# An antibody Fv against a Chloroflexota YlxR family protein

The target was a YlxR family protein from Chloroflexota.

Target sequence: MGLKTVRKTQGNRPKHVPQRTCIACRQVAGKRALVRLVRTEQGVEVDPTGKRSGRGAYLHPYQECWQAALRSNRLEQALRTRISEANRQQLAAYMATLPLNAAADQAADEHHEVKSTAETHVSHPRP

Starting heavy (HC) and light (LC) chains, each numbered sequentially: VH: EVQLVESGGGLVKPGGSLKLSCTASGFTFSDYFMSWVRQTPEKRLEWVAFISGDSGYIYYPDTVKGRFTISRDNAENTLYLQMSSLKSEDTAIYYCARIDDGGMDYWGLGTTLTVSS VL: DIQMTQSPSSLSASLGGRVTITCKASQDIYGDLAWYQHKPGKGPRLLIHYASRLRPGIPSRFSGSGSGRDYSFSISNLEPEDVATYYCLQVYNNFSFGAGTKLELK

A model of the two together, with the target as the first chain:
């Protein structure tokens, strides 16, 4: 809520991450701990940056949450759209790459959250 | 150590059927989505099926939908691909692969299917 | 479906040299890209996931970079065991492989 109209260097540091609710488990988490799904003209898509236009919904980056959302109409209700079988396949393929739950994520020893930003430097090396 | 071992490939006439198997070890099989991926004679890799740990999510590309059936037996740590109505285009090396963490992280050595008259 | 355009289709390089392979996606894939090495008689080997993260046990002479639609994979200090075909895979929306790049030594 506050008026954070410009990136200020003082007064707003450290910045609190906005809170969102996972539509599957209904737990609140910082926005960066969740994956945003967005309604588009092409269907429901993953929005890794959180910046795409459209109605959004949030899920933990774990198969358990995604399975619950995809097995129910919760995602369709949250986004106010139907999800075709082809679109469900696309979302299930993404889900397949996620850890099963938080314990499986922790056991992998590294950053196993769904990636939020590219970490690489310049995409085209030159001499 | 994760191991995936495919078997069941062979020579089949067009219109025939064949069932592939993949035995898994070194990990909790039921925790992972599994997939079949094939390499064509042209050396292209093509995804042909994937299945969730509890078999609640099963998907195929249009090229094989209705002809191929992926399944798993978690008690036997085994993944299957039942193929029917086989075509010459199905000739390929078939790999079993585990899906995890942004990719297909472990693959078997493959088993070869040849569909020829 | 997302098409992956992989270039070049083949290349030849000297021991100790450096090569670069590219994959271009038909839309943004947000770094959800993996690189594989494939040798005859073996299964593909995952080298890099999430565009730039090296898998445990993979030598640091392999590297990946890129964002958006444009991704690169490089091998420095080429060794004889690097003779293989290399593939990219996007996992952002379904699964799509690049067509592959066959690497040979001069």
């Amino acid at each position: 809520m506050g008026l954070k109209t410009v990136r200020k260097t003082q007064g707003n540091r450290p910045k609190h991450v906005p809170q969102r609710t996972c539509i599957a488990c209904r737990q609140v988490a910082g926005k960066r701990a969740l994956v945003r799904l967005v309604r588009t003209e092409q269907g429901v898509e993953v929005d890794p940056t959180g910046k795409r236009s459209g109605r959004g919904a949030y899920l933990h980056p774990y198969q358990e949450c995604w399975q619950a959302a995809l097995r129910s109409n919760r995602l369709e209700q949250a986004l106010r759209t139907r999800i075709s079988e082809a679109n469900r396949q696309q979302l299930a393929a993404y889900m397949a790459t996620l850890p099963l739950n938080a314990a499986a994520d922790q056991a992998a020893d590294e950053h196993h959250e769904v990636k939020s930003t590219a970490e690489t430097h310049v995409s085209h090396p030159r001499p | 150590e994760v191991q995936l071992v495919e078997s069941g490939g062979g020579l089949v006439k067009p219109g025939g059927s064949l069932k592939l198997s993949c035995t898994a070890s070194g990990f909790t099989f039921s925790d992972y989505f599994m997939s079949w991926v094939r390499q064509t004679p042209e050396k292209r890799l093509e995804w042909v099926a994937f299945i969730s740990g509890d078999s609640g999510y099963i998907y195929y590309p249009d090229t094989v939908k209705g002809r191929f059936t992926i399944s798993r037996d978690n008690a036997e740590n085994t993944l299957y691909l039942q193929m029917s109505s086989l075509k010459s285009e199905d000739t390929a090396i078939y790999y079993c692969a585990r899906i995890d963490d942004g990719g297909m992280d472990y693959w078997g050595l493959g088993t070869t299917l040849t569909v020829s008259s | 479906d997302i098409q992956m355009t992989q270039s070049p289709s083949s290349l030849s390089a000297s021991l100790g040299g450096r090569v670069t392979i590219t994959c271009k996606a038909s839309q943004d894939i947000y770094g959800d890209l993996a690189w594989y090495q494939h040798k005859p008689g073996k299964g593909p080997r995952l080298l890099i996931h999430y565009a730039s993260r090296l898998r445990p046990g993979i030598p640091s002479r392999f590297s990946g970079s890129g964002s958006g639609r444009d991704y690169s994979f490089s091998i420095s200090n080429l060794e004889p065991e690097d003779v293989a075909t290399y593939y990219c895979l996007q996992v952002y929306n379904n699964f799509s492989f690049g067509a592959g790049t066959k690497l040979e030594l001069k």

All structures and shifts in binding described here came from computation, and none was checked by experiment.

## The heavy chain and the target's helices

The first mutant carried HC Met104Phe, in CDR-H3, and its predicted interaction with the target benefited. Neither side chain made a steady contact with the target, and LC Val91 even lost its packing against target Thr97, so the contacts did not explain the gain. The ring may have helped to support the loop from within. This became the best design so far.

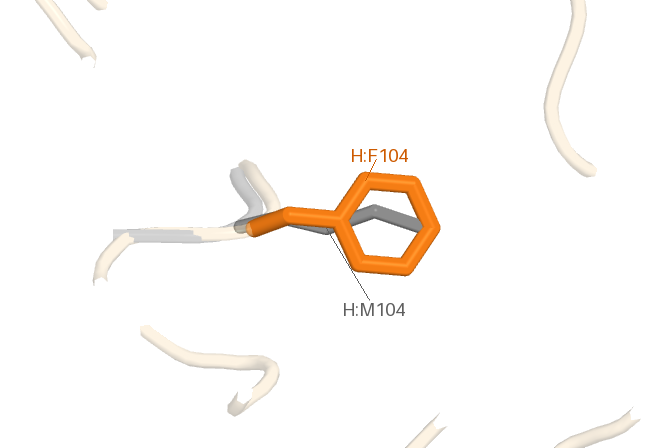
HC Met104Phe, with the old side chain in gray and the new in orange; target residues, blue in the close-ups, are too distant to appear here. Here and below, any dashes link polar atoms that lie close in one sampled model; the text follows the consensus of the predictions, so the two can differ.

With HC Tyr59Asn in CDR-H2, the complex was expected to be far less stable. The tyrosine had lain against Gln89 and Ala92 on a target helix, and the mutant gave no reliable pose. A short amide probably could not replace the broad surface of the ring. The tyrosine stayed.

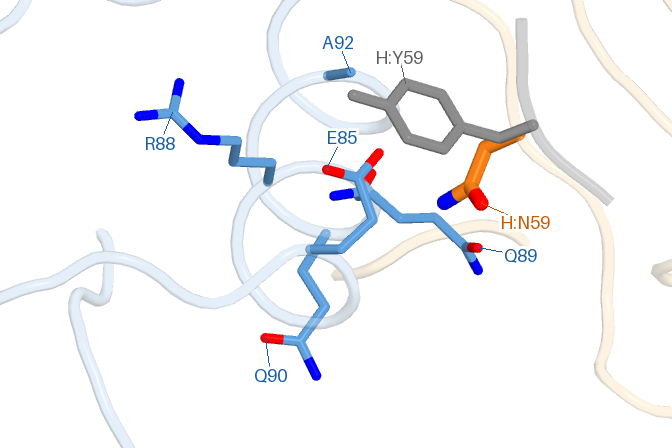
HC Tyr59Asn laid onto the earlier pose, beside target Glu85, Arg88, Gln89, Gln90 and Ala92.

Pairing HC Asp31Gly in CDR-H1 with HC Tyr57Met in CDR-H2 tightened the modelled hold. The glycine gave up the aspartate's contact with target Leu100. HC Tyr57 had hydrogen-bonded to the backbone of target Gln67 and packed against Gln67, Leu70, Arg71 and Met95, whereas the methionine kept only Leu70 and Met95, greasy partners well suited to a flexible, nonpolar side chain. Nearby, HC Tyr59 picked up target Arg88, while HC Phe50 lost target Gln89. Neither change could be credited alone, and both were carried forward in the best design so far.

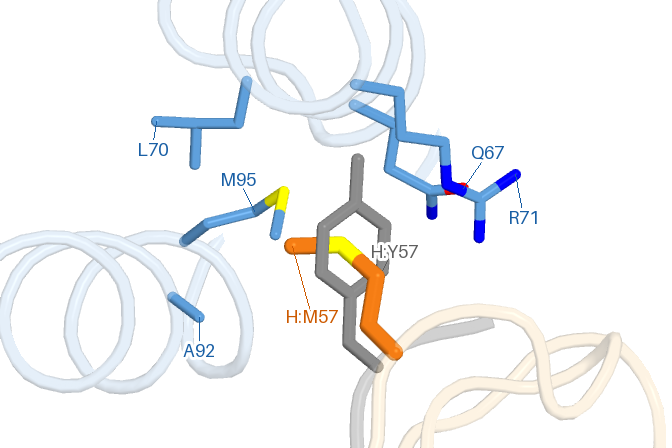
HC Tyr57Met among target Gln67, Leu70, Arg71, Ala92 and Met95.

## Aromatic side chains and small neighbours on both chains

The computed verdict on LC Tyr50Phe with LC Tyr92Trp was strongly detrimental. In CDR-L2, the phenylalanine turned a glancing contact with target Arg126 into real packing. In CDR-L3, LC Tyr92 had packed against target Val46 and Pro48 while hydrogen-bonding to the backbone of Val46. Tryptophan kept that packing and added target Tyr94, but the bond disappeared, the pose shifted, and LC Tyr30 lost target Thr49. Extra surface apparently did not make up for a well-placed hydroxyl, although the two changes were not separated. Both were dropped.

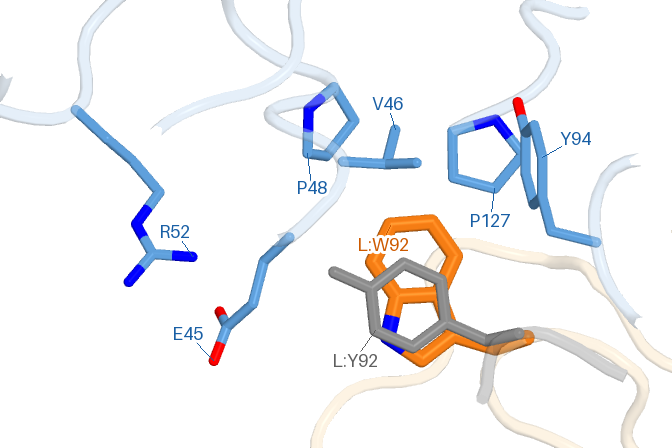
LC Tyr92Trp with target Glu45, Val46, Pro48, Arg52, Tyr94 and Pro127.

The predicted interaction suffered badly with HC Ser52Glu, which was rejected. This CDR-H2 serine had only brushed target Arg71, and a glutamate might have offered a salt bridge, but no dependable pose emerged. HC Asp54 had paired with that arginine in the starting design, so a second, longer acid may have crowded the site.

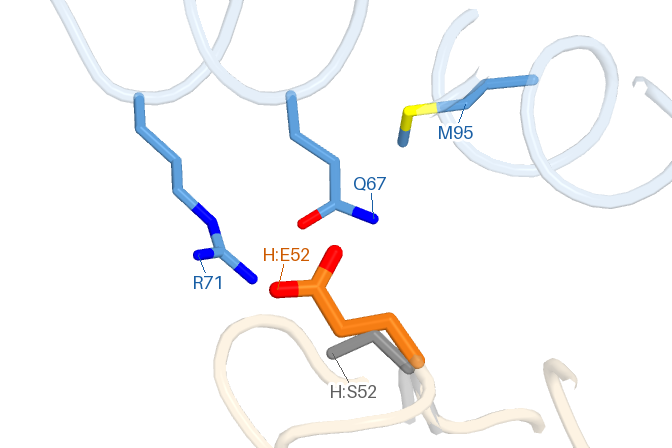
HC Ser52Glu laid onto the earlier pose, near target Gln67, Arg71 and Met95.

Given LC Tyr30Asn and LC Phe95Ile, the modelled complex was much less stable. The CDR-L1 tyrosine had covered Pro48 and Thr49 in a target loop, while asparagine reached only the proline. The CDR-L3 isoleucine still met target Ala93, as the phenylalanine had. HC Met57 gained target Arg71, but LC Tyr92 lost its packing on target Val46 and Pro48, suggesting that one or both of the removed rings had helped to seat it. Neither change was kept.

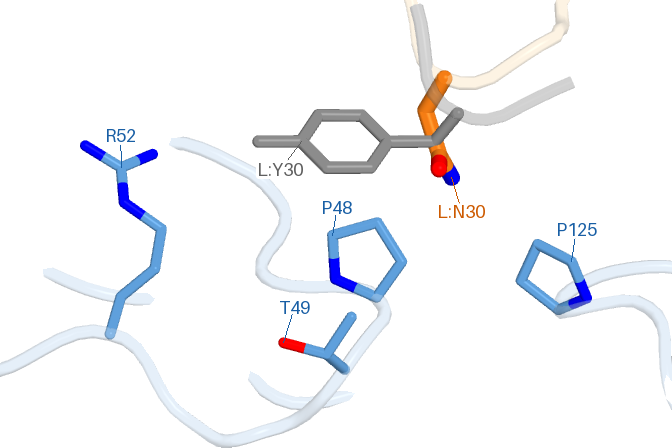
LC Tyr30Asn facing target Pro48, Thr49, Arg52 and Pro125.

HC Gly102Tyr, in CDR-H3, loosened the predicted hold greatly and was discarded. The glycine had been in light contact with target Thr97, and the tyrosine mutant could not be placed with confidence. The loop may have had no room for a ring there, or may have needed a backbone conformation that favors glycine.

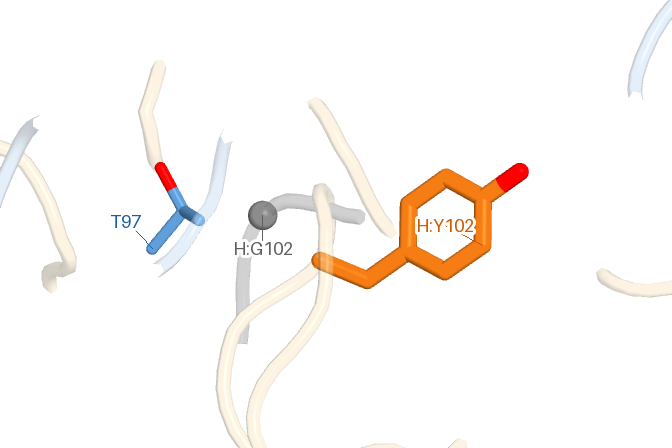
HC Gly102Tyr laid onto the earlier pose, next to target Thr97.

HC Tyr59Arg with LC Pro56Asn was computed to be severely detrimental, and was set aside. The CDR-L2 proline had made no steady target contact, whereas the tyrosine had spanned target Arg88, Gln89 and Ala92. Again there was no trustworthy pose. Arginine would have brought a positive charge close to target Arg88, but since neutral asparagine had also fared badly at HC position 59, loss of the ring was the simpler inference. A contribution from the light-chain change could not be excluded.

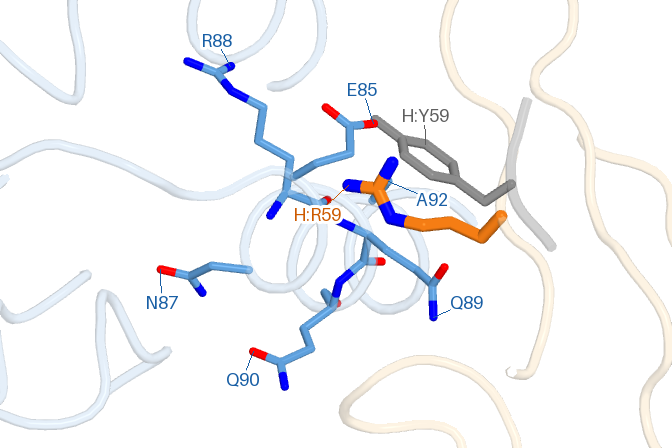
HC Tyr59Arg laid onto the earlier pose, alongside target Glu85, Asn87, Arg88, Gln89, Gln90 and Ala92.

## Around the CDR3 loops

The modelled interaction suffered when HC Asp101Asn was combined with LC Tyr92Gly. The backbone hydrogen bond from HC Asp101 to target Thr97 gave way to a faint contact; because that bond did not use the side chain, the effect was presumably indirect. Glycine at LC position 92 surrendered the bond to target Val46 and the packing on Val46 and Pro48, and merely grazed target Tyr94. Either loss could have mattered, and both original residues stayed.

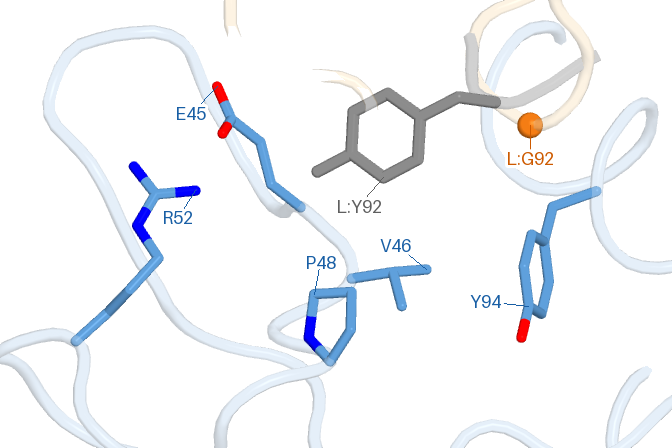
LC Tyr92Gly with target Glu45, Val46, Pro48, Arg52 and Tyr94.

With HC Phe33His and HC Gly103Met, the complex was expected to be far less stable. The CDR-H1 phenylalanine had rested on target Gln63, Met95 and Ala96. The mutant adopted a different pose, in which the histidine packed against target Gln77 and Arg80 and hydrogen-bonded to the Gln77 backbone. The CDR-H3 methionine found no steady partner, where glycine had skimmed target Thr97. A more polar ring on a largely nonpolar patch, added bulk in the loop, or both may have dislodged the antibody. The pair was abandoned.

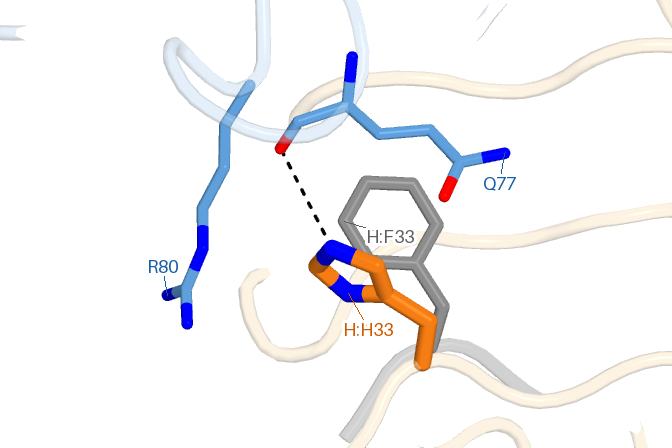
HC Phe33His, with the old binder laid onto the new pose, near target Gln77 and Arg80.

LC Tyr92Leu with LC Phe95Gly made the predicted hold much looser, and neither was retained. Leucine packed on target Tyr94 instead of Val46 and Pro48 and had no hydroxyl to bond with, while glycine left target Ala93 without its ring. The pose shifted, and LC Asn94 lost its hydrogen bond to target Gln89. Larger, aliphatic and minimal replacements for LC Tyr92 had now all lost the bond to target Val46, though always alongside another change.

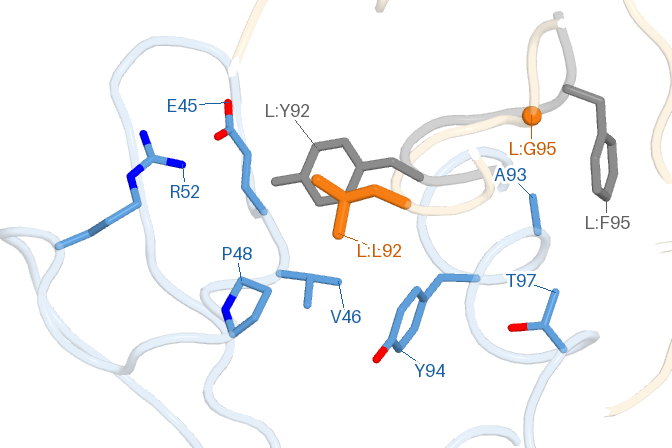
LC Tyr92Leu and LC Phe95Gly with target Glu45, Val46, Pro48, Arg52, Ala93, Tyr94 and Thr97.

## The light-chain rim and CDR-H2

The computed verdict on LC Arg53Leu, in CDR-L2, was detrimental, so the arginine remained. It had just reached Arg126 and Pro127 at the target's C-terminus, and leucine made no steady contact, while HC Phe50 regained target Gln89. Removing a positive charge near another arginine might have been expected to help, and these contacts offered little explanation for the loss.

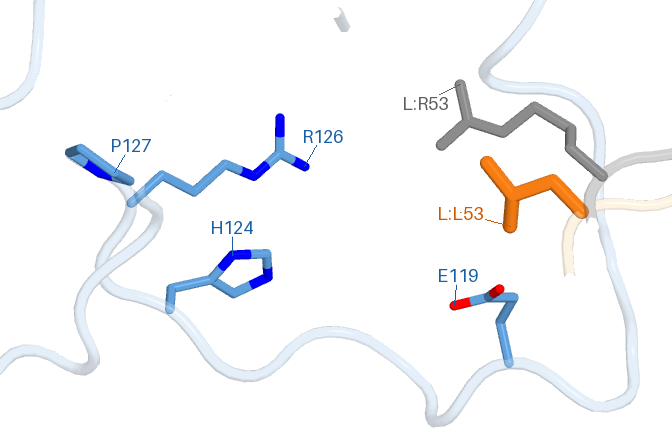
LC Arg53Leu near target Glu119, His124, Arg126 and Pro127.

The predicted interaction was essentially unaffected by LC Val91Leu in CDR-L3. Valine had packed against target Thr97, whereas the longer leucine only brushed Tyr94 and Thr97. HC Phe50 gained target Gln89 and HC Asp101 lost its backbone bond to target Thr97, so gains and losses may have cancelled. The best design so far kept its valine.

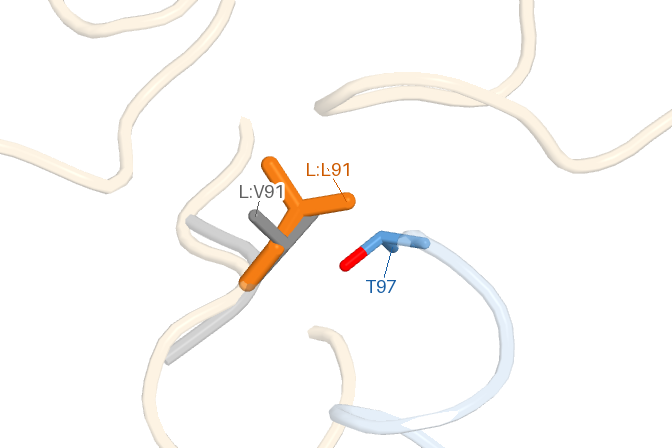
LC Val91Leu beside target Thr97.

With HC Gly56Trp and LC Asp32Asn, the modelled complex was more stable. The CDR-H2 glycine had scarcely reached target Arg71, but tryptophan packed against it, and an indole is a good partner for both the aliphatic stem and the charged tip of an arginine. The CDR-L1 change removed a negative charge while leaving a marginal contact with target Tyr94 as it was. HC Phe50 also regained target Gln89. The tryptophan offered the more visible explanation, but it was never tested alone. Both changes entered the best design so far.

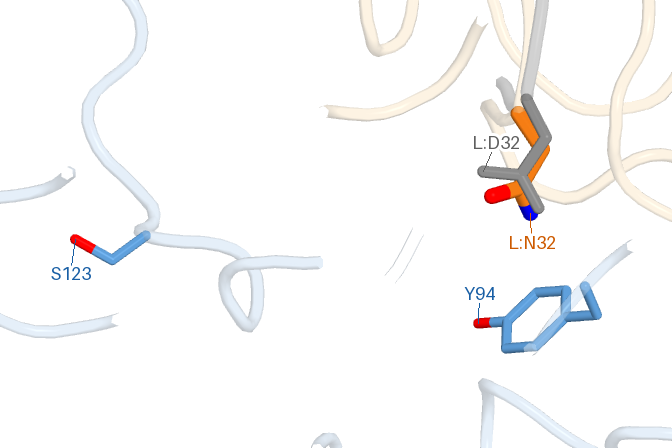
LC Asp32Asn near target Tyr94 and Ser123.

LC Tyr30Lys with LC Leu54Trp loosened the predicted hold, and the pose shifted. Like the earlier asparagine, lysine kept target Pro48 but lost Thr49, and it also put a positive charge near target Arg52. The CDR-L2 tryptophan packed on target Lys115, where leucine had grazed Glu113. That new contact seemingly could not offset the lost ring and the likely repulsion. Neither change went forward.

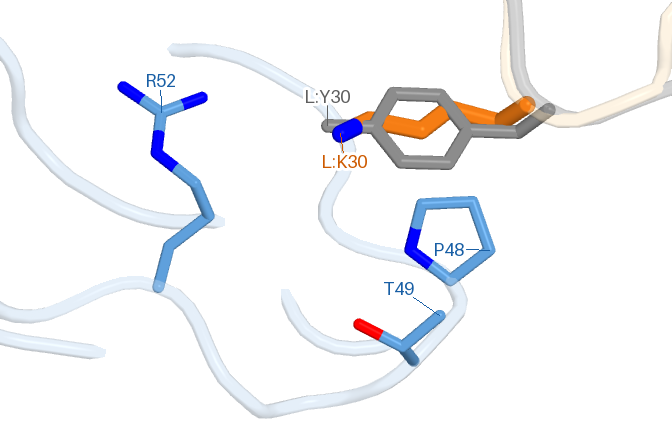
LC Tyr30Lys facing target Pro48, Thr49 and Arg52.

LC Leu54Asn with LC Asn93Pro was computed to be detrimental and was not adopted. The first change traded a faint contact with target Glu113 for one with His112. In CDR-L3, proline still packed on target Gln90 but could not make the asparagine's hydrogen bond to it. As the pose shifted, LC Asn94 lost both its bond to target Gln89 and its packing on Gln90, and LC Tyr92 exchanged target Pro48 for Gln90 and Tyr94. HC Asp54 gained a hydrogen bond to target Gln67. The proline plausibly distorted the loop, though its effect was not isolated.

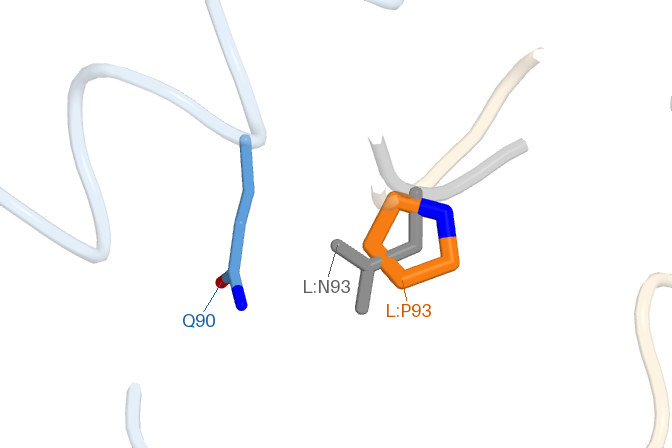
LC Asn93Pro against target Gln90.

## The whole interface

The best design overall combined HC Asp31Gly, HC Gly56Trp, HC Tyr57Met, HC Met104Phe and LC Asp32Asn. It was predicted to bind far better than the starting antibody, with a confidently modelled interface.

Final sequences: VH: EVQLVESGGGLVKPGGSLKLSCTASGFTFSGYFMSWVRQTPEKRLEWVAFISGDSWMIYYPDTVKGRFTISRDNAENTLYLQMSSLKSEDTAIYYCARIDDGGFDYWGLGTTLTVSS VL: DIQMTQSPSSLSASLGGRVTITCKASQDIYGNLAWYQHKPGKGPRLLIHYASRLRPGIPSRFSGSGSGRDYSFSISNLEPEDVATYYCLQVYNNFSFGAGTKLELK

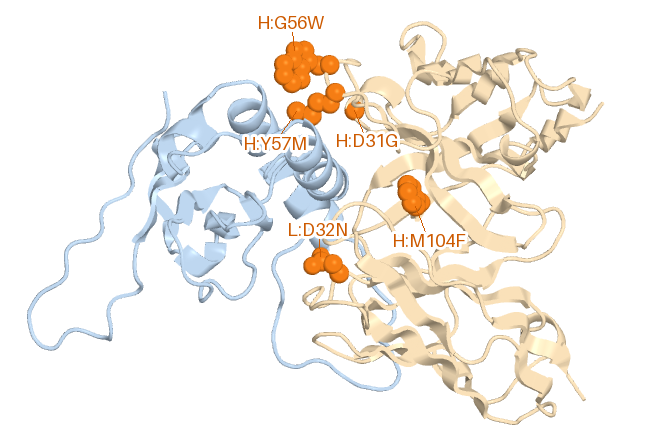
The final complex, with the target in pale blue, the binder in pale orange and side chains that differ from the start as orange spheres.

The predictions favored aromatic cover along the target helix from Arg88 to Thr97, supplied by HC Phe33, HC Trp47, HC Phe50, HC Tyr59 and LC Phe95, with HC Ile99 and LC Val91 packing at its end and the HC Asp101 backbone bonding to target Thr97. Target Gln89 and Gln90 took hydrogen bonds from the amides of LC Asn94 and LC Asn93. Target Leu70 and Met95 suited the nonpolar HC Met57, while target Arg71 was served by one acid, HC Asp54, and one ring, HC Trp56. At the target's strand and adjoining loop, the models favored two tyrosines: LC Tyr30 over Pro48 and Thr49, and LC Tyr92 packing on Val46 and Pro48 while bonding to the Val46 backbone and Arg52.

On their own, asparagine at HC position 59, glutamate at HC 52, tyrosine at HC 102 and leucine at LC 53 were all predicted to weaken binding. Less certainly, because the changes came in pairs, the predictions also argued against replacing HC Phe33 or the light chain's contacting rings, bringing positive charge near target Arg52 or Arg88, and putting proline at LC position 93.